The surface covered here is a patch of exposed loops beside a strand edge. The loops supply Met12 and Pro13, Asn39 to Ala42, and Glu74 to Gly78; the strand residues include Ala101 and Met104 to Met106, with Asp102 in a loop between them. It is a greasy, methionine-rich surface with charges around it. The target is a DUF1541 domain-containing protein from Micrococcales, and the binder is a 90-residue helical miniprotein.

Target sequence: MGSKVVLSADHMPGMKGAEATVVGAFDTTTYAVDYTPTNGGAPVEDHKWVVQQELVGVGDTPLKKGDRATMSAEHMPGMKGAEATVVEVTAQPVYMVDVDADGMMMKNHKWVVEDEMSPAS

Starting binder: SGAETLDELMLRILRELKEGESVREVWEGLSPEERAKLRRLAEEAKDDDVGDEFFEYFMYVMKDVSPEERREYFELFRRLIRELKRLLAQ

A model of the two together, with the target as the first chain:
Amino acid sequence: MGSKVVLSADHMPGMKGAEATVVGAFDTTTYAVDYTPTNGGAPVEDHKWVVQQELVGVGDTPLKKGDRATMSAEHMPGMKGAEATVVEVTAQPVYMVDVDADGMMMKNHKWVVEDEMSPAS
Amino acid sequence: SGAETLDELMLRILRELKEGESVREVWEGLSPEERAKLRRLAEEAKDDDVGDEFFEYFMYVMKDVSPEERREYFELFRRLIRELKRLLAQ
């Protein structure tokens, strides 16, 4: 909590190599997903990460690759209510981070995982 | 299909704002379909300022723009969302 890290994740432009601060963490099942936004945005492929708690009606039962579920996640506009197709499933901790992306601060980014972070030198 | 996505429309709008058009002028020049896309987007904003979900979306829209230019475009994007919400609340 409060740890300074360097991201190796590239979930969005400007993230890889960025400094970030960990502001939250918990254990869950994580998913990479494909979905089509509900708002006329272009289809999204391999979005990392959606967590178990952000899938509607699935409870605590992990999904498998190829399964579909409606998302309650709001990481981007048009995500909530979209149907996700699971591309990858991993039980692992997730972290919320504040990211300094090219001098612009993104607060409370959801989500990165442990192998996407290194201690700041 | 050959229809412009919301993402393509957003990039075009941000370029028009950078060139000096007001949000009202841009809005008045949009088709009904384009206005519907922007309405949906603006209605998802939780308050008058952009949050983390809109920041990530903005960065995707701007993926081919230099980091230096992204900062100016980000302020235009924030203005766009704020002014659209106010215009649509009237």

Every structure and every outcome below was computed; nobody measured binding, so "ahead" and "behind" are predictions only.

In the starting model, the binder's Leu6 and Asp7 sat at the Asn39–Ala42 loop. Leu41, Glu44 and Phe54 met the target's Pro77, while helix 4, from Phe55 to Tyr60, lay over the methionines. Arg70 paired with Asp102. Each candidate was compared with the parent sequence, meaning the best design up to that point. All changes are in the binder.

### Trial 1: S1P, F54Y and Y60F

This candidate came out behind in the prediction, so the parent sequence stayed. Residue 1 touched nothing before or after, and Tyr54 still met the target's Pro77. On helix 4, Tyr60 had hydrogen-bonded to the backbone of His11; Phe60 kept the greasy contacts with Met12 and Met76 but has no hydroxyl to make that bond. Its loss may have contributed, though the three changes weren't separated.

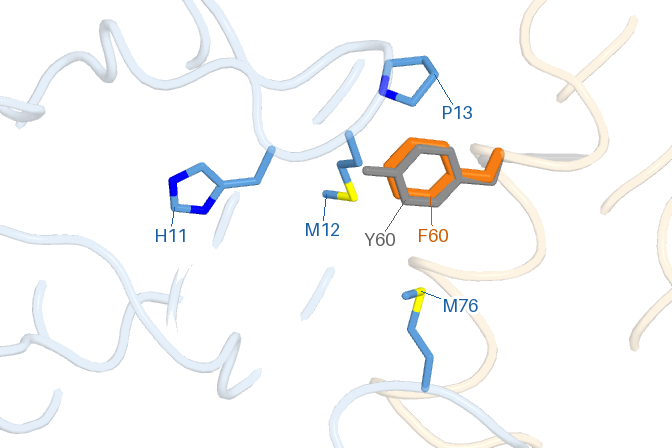
Close-up of Y60F, with the old side chain in gray, the new one in orange and the target's His11, Met12, Pro13 and Met76 in blue. In every panel, a dashed line is a polar contact in that particular model; the description keeps to bonds found in a majority of the models.

### Trial 2: R70Y

In the prediction, this one came out behind, and the change was dropped. Arg70, on helix 5, formed a salt bridge with the target's Asp102. Tyrosine carries no positive charge to replace it, which probably explains the result, although the model gave no clear placement for the new side chain.

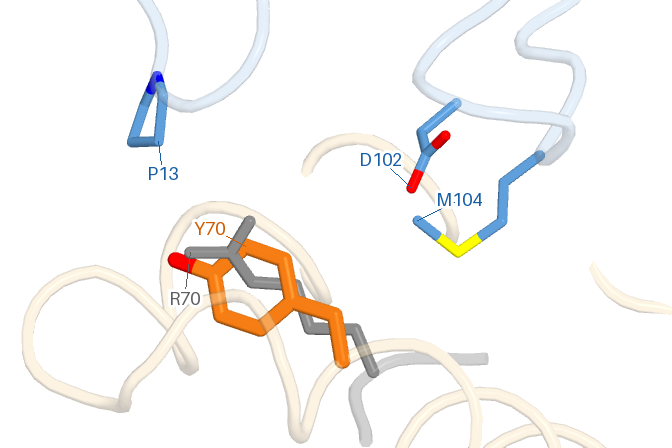
Close-up of R70Y with the target's Pro13, Asp102 and Met104.

### Trial 3: P67N

The candidate came out level in the prediction, and the parent sequence was kept. Pro67, at helix 5, rested against Asp102. Asn67 stayed there and added a hydrogen bond, but Arg70's salt bridge to the same aspartate disappeared, as did Phe55's contact with Ala101. One polar contact may simply have been traded for another.

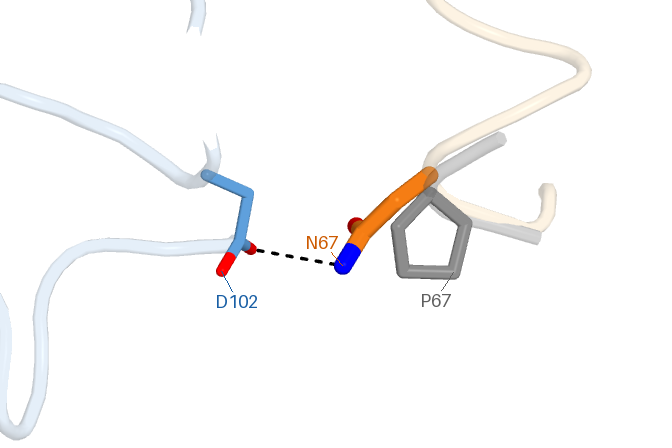
Close-up of P67N with the target's Asp102.

### Trial 4: F54W

Here the prediction put the candidate behind, so Phe54 stayed. This helix 4 residue sat against the target's Pro77. Tryptophan is aromatic too, but larger, and it had no reliable modelled position. Its extra bulk may be hard to fit here.

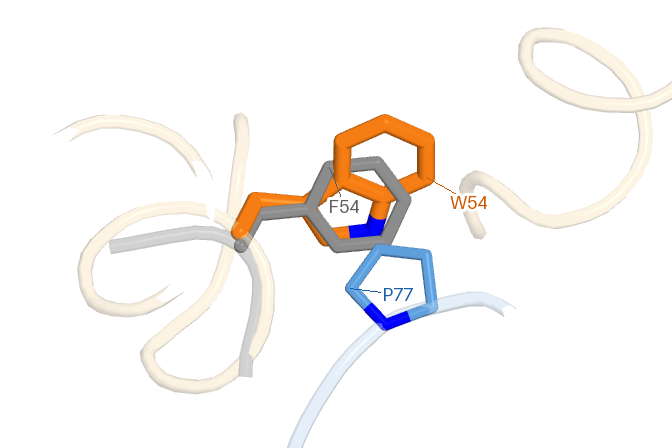
Close-up of F54W with the target's Pro77.

### Trial 5: L11R

This candidate came out ahead in the prediction, and L11R was carried forward. Position 11, on helix 1, had no steady contact with the target as leucine or as arginine. Elsewhere, Leu6 gained contact with Gly40, Glu44 a hydrogen bond to Asn39, and Tyr57 contact with Met76, while Phe55 lost Ala101. Nothing Arg11 touches accounts for the gain, so its cause is open.

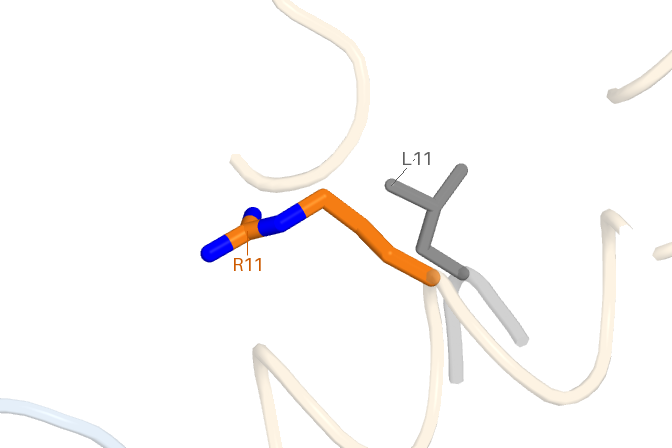
Close-up of L11R, with no target residue close enough to be drawn.

### Trial 6: E44R, E56A and M59F

The triple change came out far behind in the prediction and was discarded. Glu44 had hydrogen-bonded to Asn39 and to the backbone of Gly78 while resting on Pro77. Glu56 lay on Met12 and Met76, and Met59 on Met12, Pro13 and Met104. None of the replacements was placed with confidence. E44R reverses a charge and E56A removes most of a side chain, but which change did the damage can't be told.

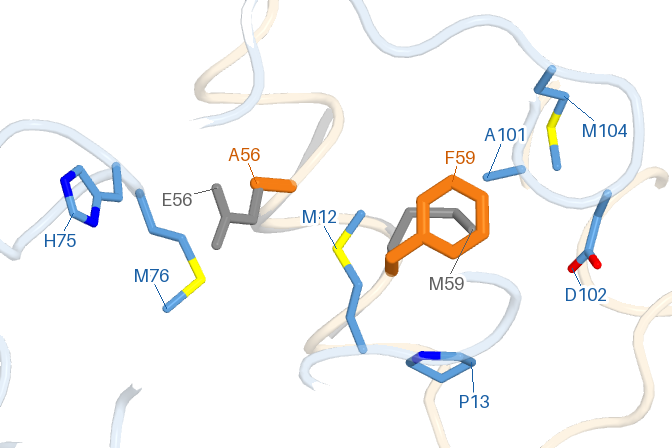
Close-up of M59F and E56A with the target's Met12, Pro13, His75, Met76, Ala101, Asp102 and Met104.

### Trial 7: L41I, E44N and R70Y

Again the candidate came out far behind in the prediction, leaving the parent sequence unchanged. Leu41 had touched Pro77, Glu44 had its contacts with Asn39, Pro77 and Gly78, and Arg70 had Pro13 plus the salt bridge to Asp102. No new side chain had a dependable position. Losing Arg70's charge probably contributed, since R70Y alone had also come out behind; the shares of the other two are unknown.

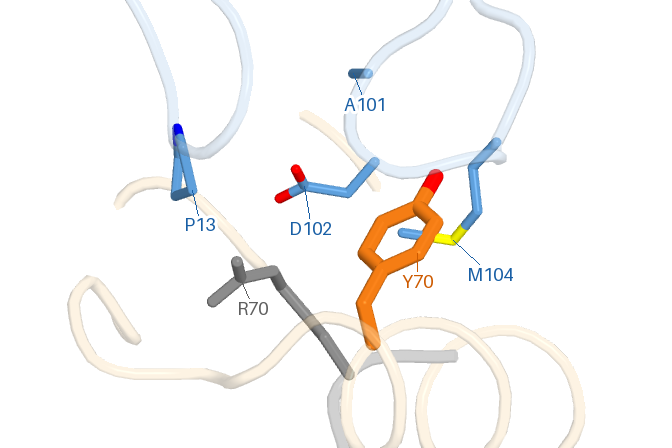
Close-up of R70Y, laid onto the earlier design's pose, with the target's Pro13, Ala101, Asp102 and Met104.

### Trial 8: E44Y

E44Y came out behind in the prediction and wasn't kept. On helix 3, Tyr44 gave up the hydrogen bonds to Asn39 and the Gly78 backbone. It gained one to the backbone of Glu74 and contact with Met76, and it kept Pro77. Glu53 lost its own contact with Met76. The larger ring may have disturbed its surroundings more than its new contacts repaid.

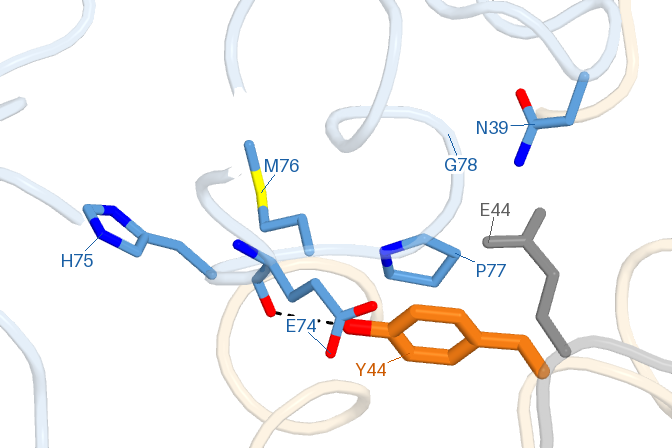
Close-up of E44Y with the target's Asn39, Glu74, His75, Met76, Pro77 and Gly78.

### Trial 9: L6E

This candidate came out far behind in the prediction, and Leu6 was retained. At the start of helix 1, Leu6 rested on the target's Asn39 and Gly40, with its backbone hydrogen-bonded to the backbone of Gly40. Glu6 had no trustworthy pose. Putting a charge where a greasy side chain had been is the likely problem.

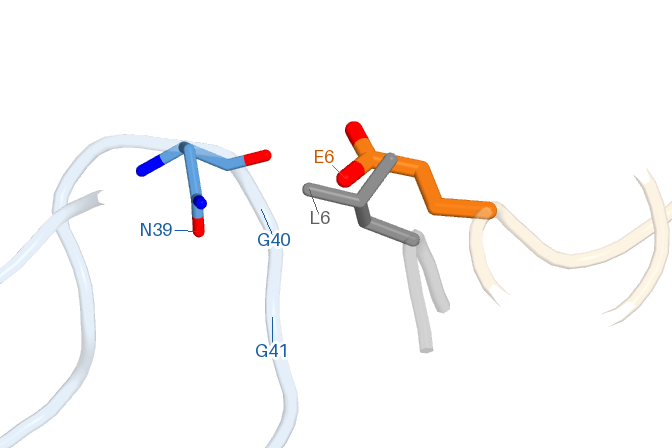
Close-up of L6E with the target's Asn39, Gly40 and Gly41.

### Trial 10: L6T

Far behind in the prediction was the outcome here too, and the change was rejected. Thr6 kept the backbone bond to Gly40, and its side chain added hydrogen bonds to the backbone of Asn39 and Gly40. Yet the leucine's greasy contacts were gone, along with Asp7's bond to Ala42 and Glu44's to Asn39. The extra polar contacts apparently didn't make up for the lost greasy bulk.

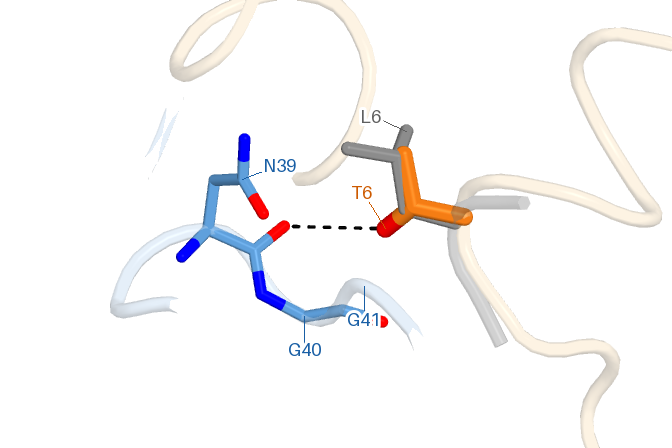
Close-up of L6T with the target's Asn39, Gly40 and Gly41.

### Trial 11: E44Q

The prediction had this candidate level with the parent sequence, which stayed in place. Gln44 still met Pro77, but the modelled hydrogen bonds to Asn39 and Gly78 were absent. Glutamine is nearly the same size as glutamate, so shape may matter more here than charge.

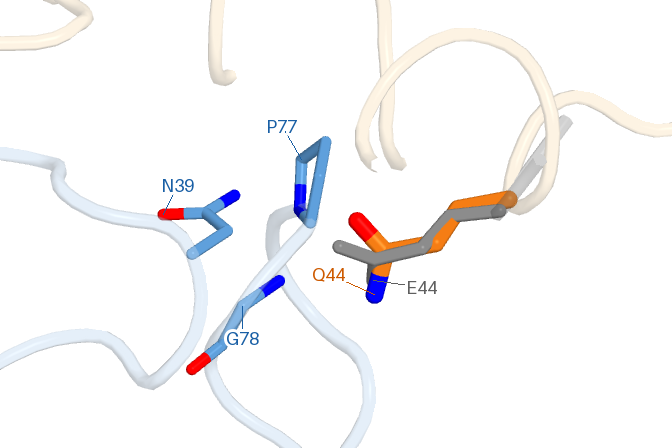
Close-up of E44Q with the target's Asn39, Pro77 and Gly78.

### Trial 12: F55R, E56R and D64N

Together these came out ahead in the prediction, and all three were carried forward. Phe55 had lain on Met104, Met105 and Met106; Arg55 kept only Met106. Arg56 held Met12, exchanged Met76 for His75 and Met106, and hydrogen-bonded to the backbone of His75. Residue 64 touched nothing either way. Arginine's longer reach at 56 may have helped, but the trial can't assign credit.

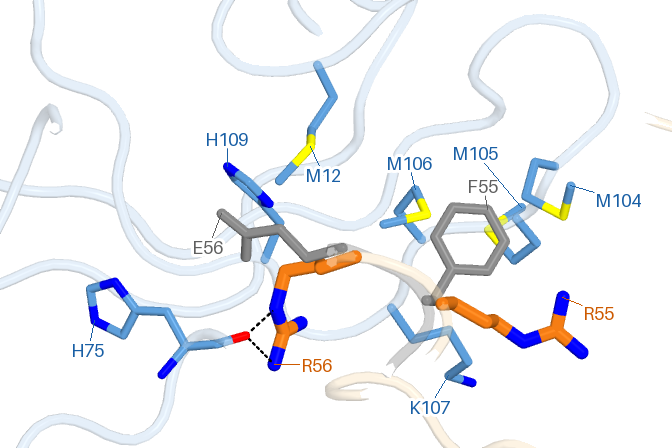
Close-up of E56R and F55R with the target's Met12, His75, Met104, Met105, Met106, Lys107 and His109.

### Trial 13: E53I

This one came out far behind in the prediction, and Glu53 remained. It touched Met76 and Pro77, although it also sat near the target's Glu74, a like charge. Isoleucine removes that repulsion and is greasy, yet it found no clear pose. The contacts don't explain so large a drop.

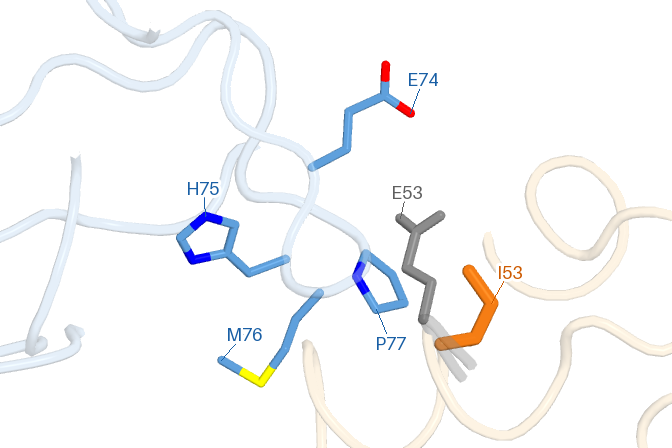
Close-up of E53I, laid onto the earlier design's pose, with the target's Glu74, His75, Met76 and Pro77.

### Trial 14: L6V, R55Y and F74M

The candidate came out far behind in the prediction, so none of its changes survived. Val6 kept Asn39 and the backbone bond to Gly40 but lost its side-chain contact with Gly40. Tyr55 touched more than Arg55 had, reaching Met12, Met104, Met106 and the backbone of Ala101. Met74 still met Met104. Valine's smaller size may have hurt at position 6, but the changes weren't tested apart.

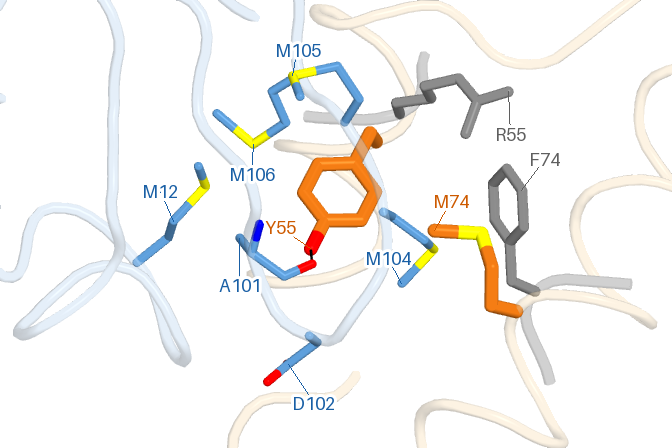
Close-up of R55Y and F74M with the target's Met12, Ala101, Asp102, Met104, Met105 and Met106.

### Trial 15: F74L

F74L came out level in the prediction, and the parent sequence was kept. Both side chains, on helix 5, rested on the target's Met104. Both are greasy, which is probably enough for this contact.

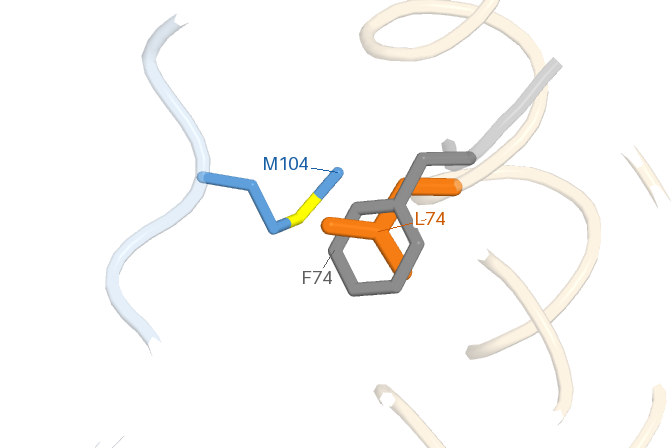
Close-up of F74L with the target's Met104.

### Trial 16: L6I, L41A and R55E

In the prediction, this combination came out far behind and was dropped. Leu6 had its contacts with Asn39 and Gly40, Leu41 met Pro77, and Arg55 met Met106. No replacement was placed clearly. L41A strips away greasy bulk and R55E reverses a charge, so either could have contributed, as could L6I.

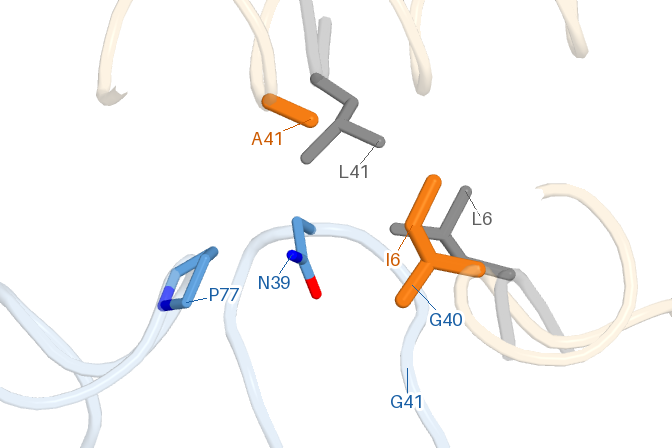
Close-up of L6I and L41A with the target's Asn39, Gly40, Gly41 and Pro77.

### Trial 17: F54H

F54H came out ahead in the prediction and joined the parent sequence. His54 stayed on Pro77. Nearby, Arg40 gained a hydrogen bond to Thr38 and Asp52 one to the backbone of Lys107, while Arg56 swapped its His75 bond and Met106 contact for Met76. Histidine's smaller ring may sit more easily against the proline.

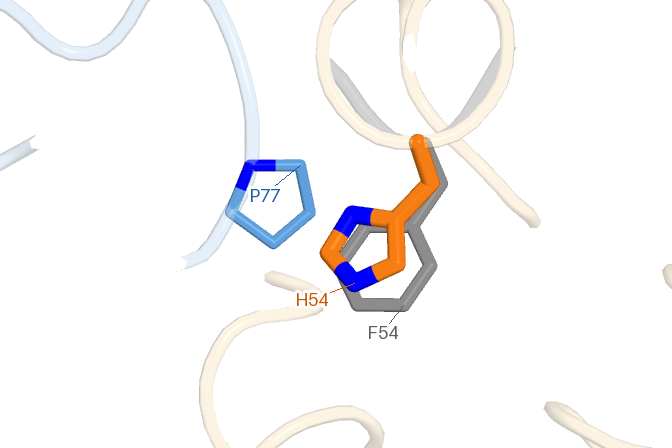
Close-up of F54H with the target's Pro77.

### Trial 18: L6G

This candidate came out far behind in the prediction, and Leu6 stayed. Gly6 preserved the backbone bond to Gly40, the only contact modelled for Leu6 in this parent sequence. However, Asp7 lost its bond to Ala42 and Arg40 its bonds to Thr38. Glycine has no side chain and is flexible, which may have loosened this end of the binder.

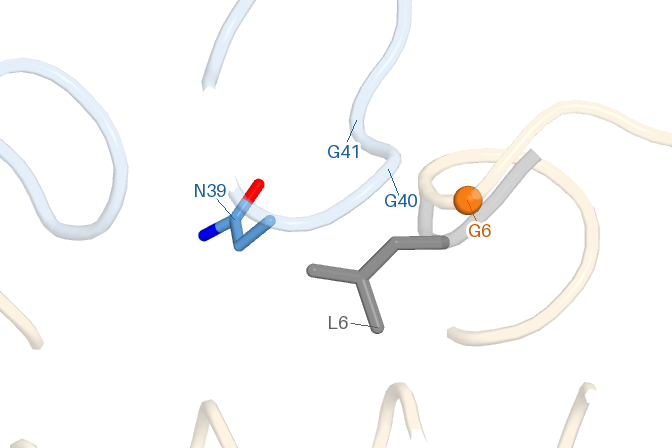
Close-up of L6G with the target's Asn39, Gly40 and Gly41.

### Where it ended up

The overall best was the candidate from trial 17, carrying L11R, F54H, F55R, E56R and D64N. It came out far ahead of the starting design in the prediction.

Final binder: SGAETLDELMRRILRELKEGESVREVWEGLSPEERAKLRRLAEEAKDDDVGDEHRRYFMYVMKNVSPEERREYFELFRRLIRELKRLLAQ

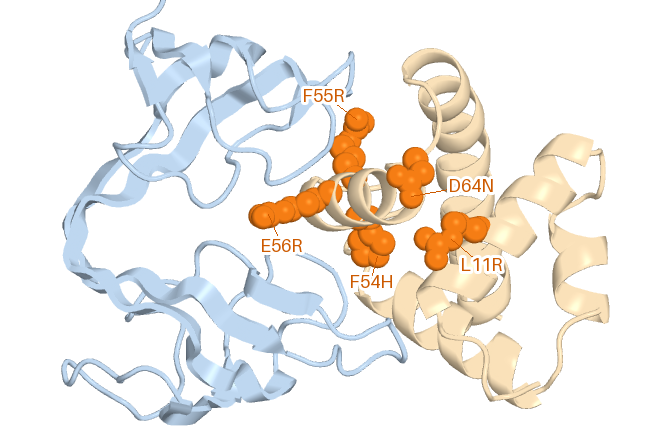
The whole final complex, with the target in pale blue, the binder in pale orange and the side chains that differ from the start as orange spheres.

### What this target wants from a binder

The predictions favor leucine at position 6, beside the Asn39–Gly40 loop. Glutamate, threonine and glycine each fell far behind there on their own, so keeping the backbone bond isn't enough. Valine and isoleucine failed only in combinations, which leaves them in doubt.

Against Pro77, they favor a compact ring at position 54: histidine over phenylalanine, with tryptophan behind. Position 44 tolerates glutamate or glutamine, but not tyrosine. Glutamate is worth keeping at 53, even though the reason is unclear.

Near Asp102, a positive charge at position 70 looks valuable, while 67 accepts proline or asparagine. Position 74 needs something greasy for Met104, and leucine or phenylalanine will do. Arginines at 55 and 56 suit the methionine and histidine surface as a pair, though they were tested only together with D64N. L11R helped without touching the target.

The main things to avoid are polar or missing side chains at 6, extra bulk at 44 and 54, and loss of the charge at 70. The evidence on positions 41, 59 and 60 comes only from combined changes, so treat it as a hint.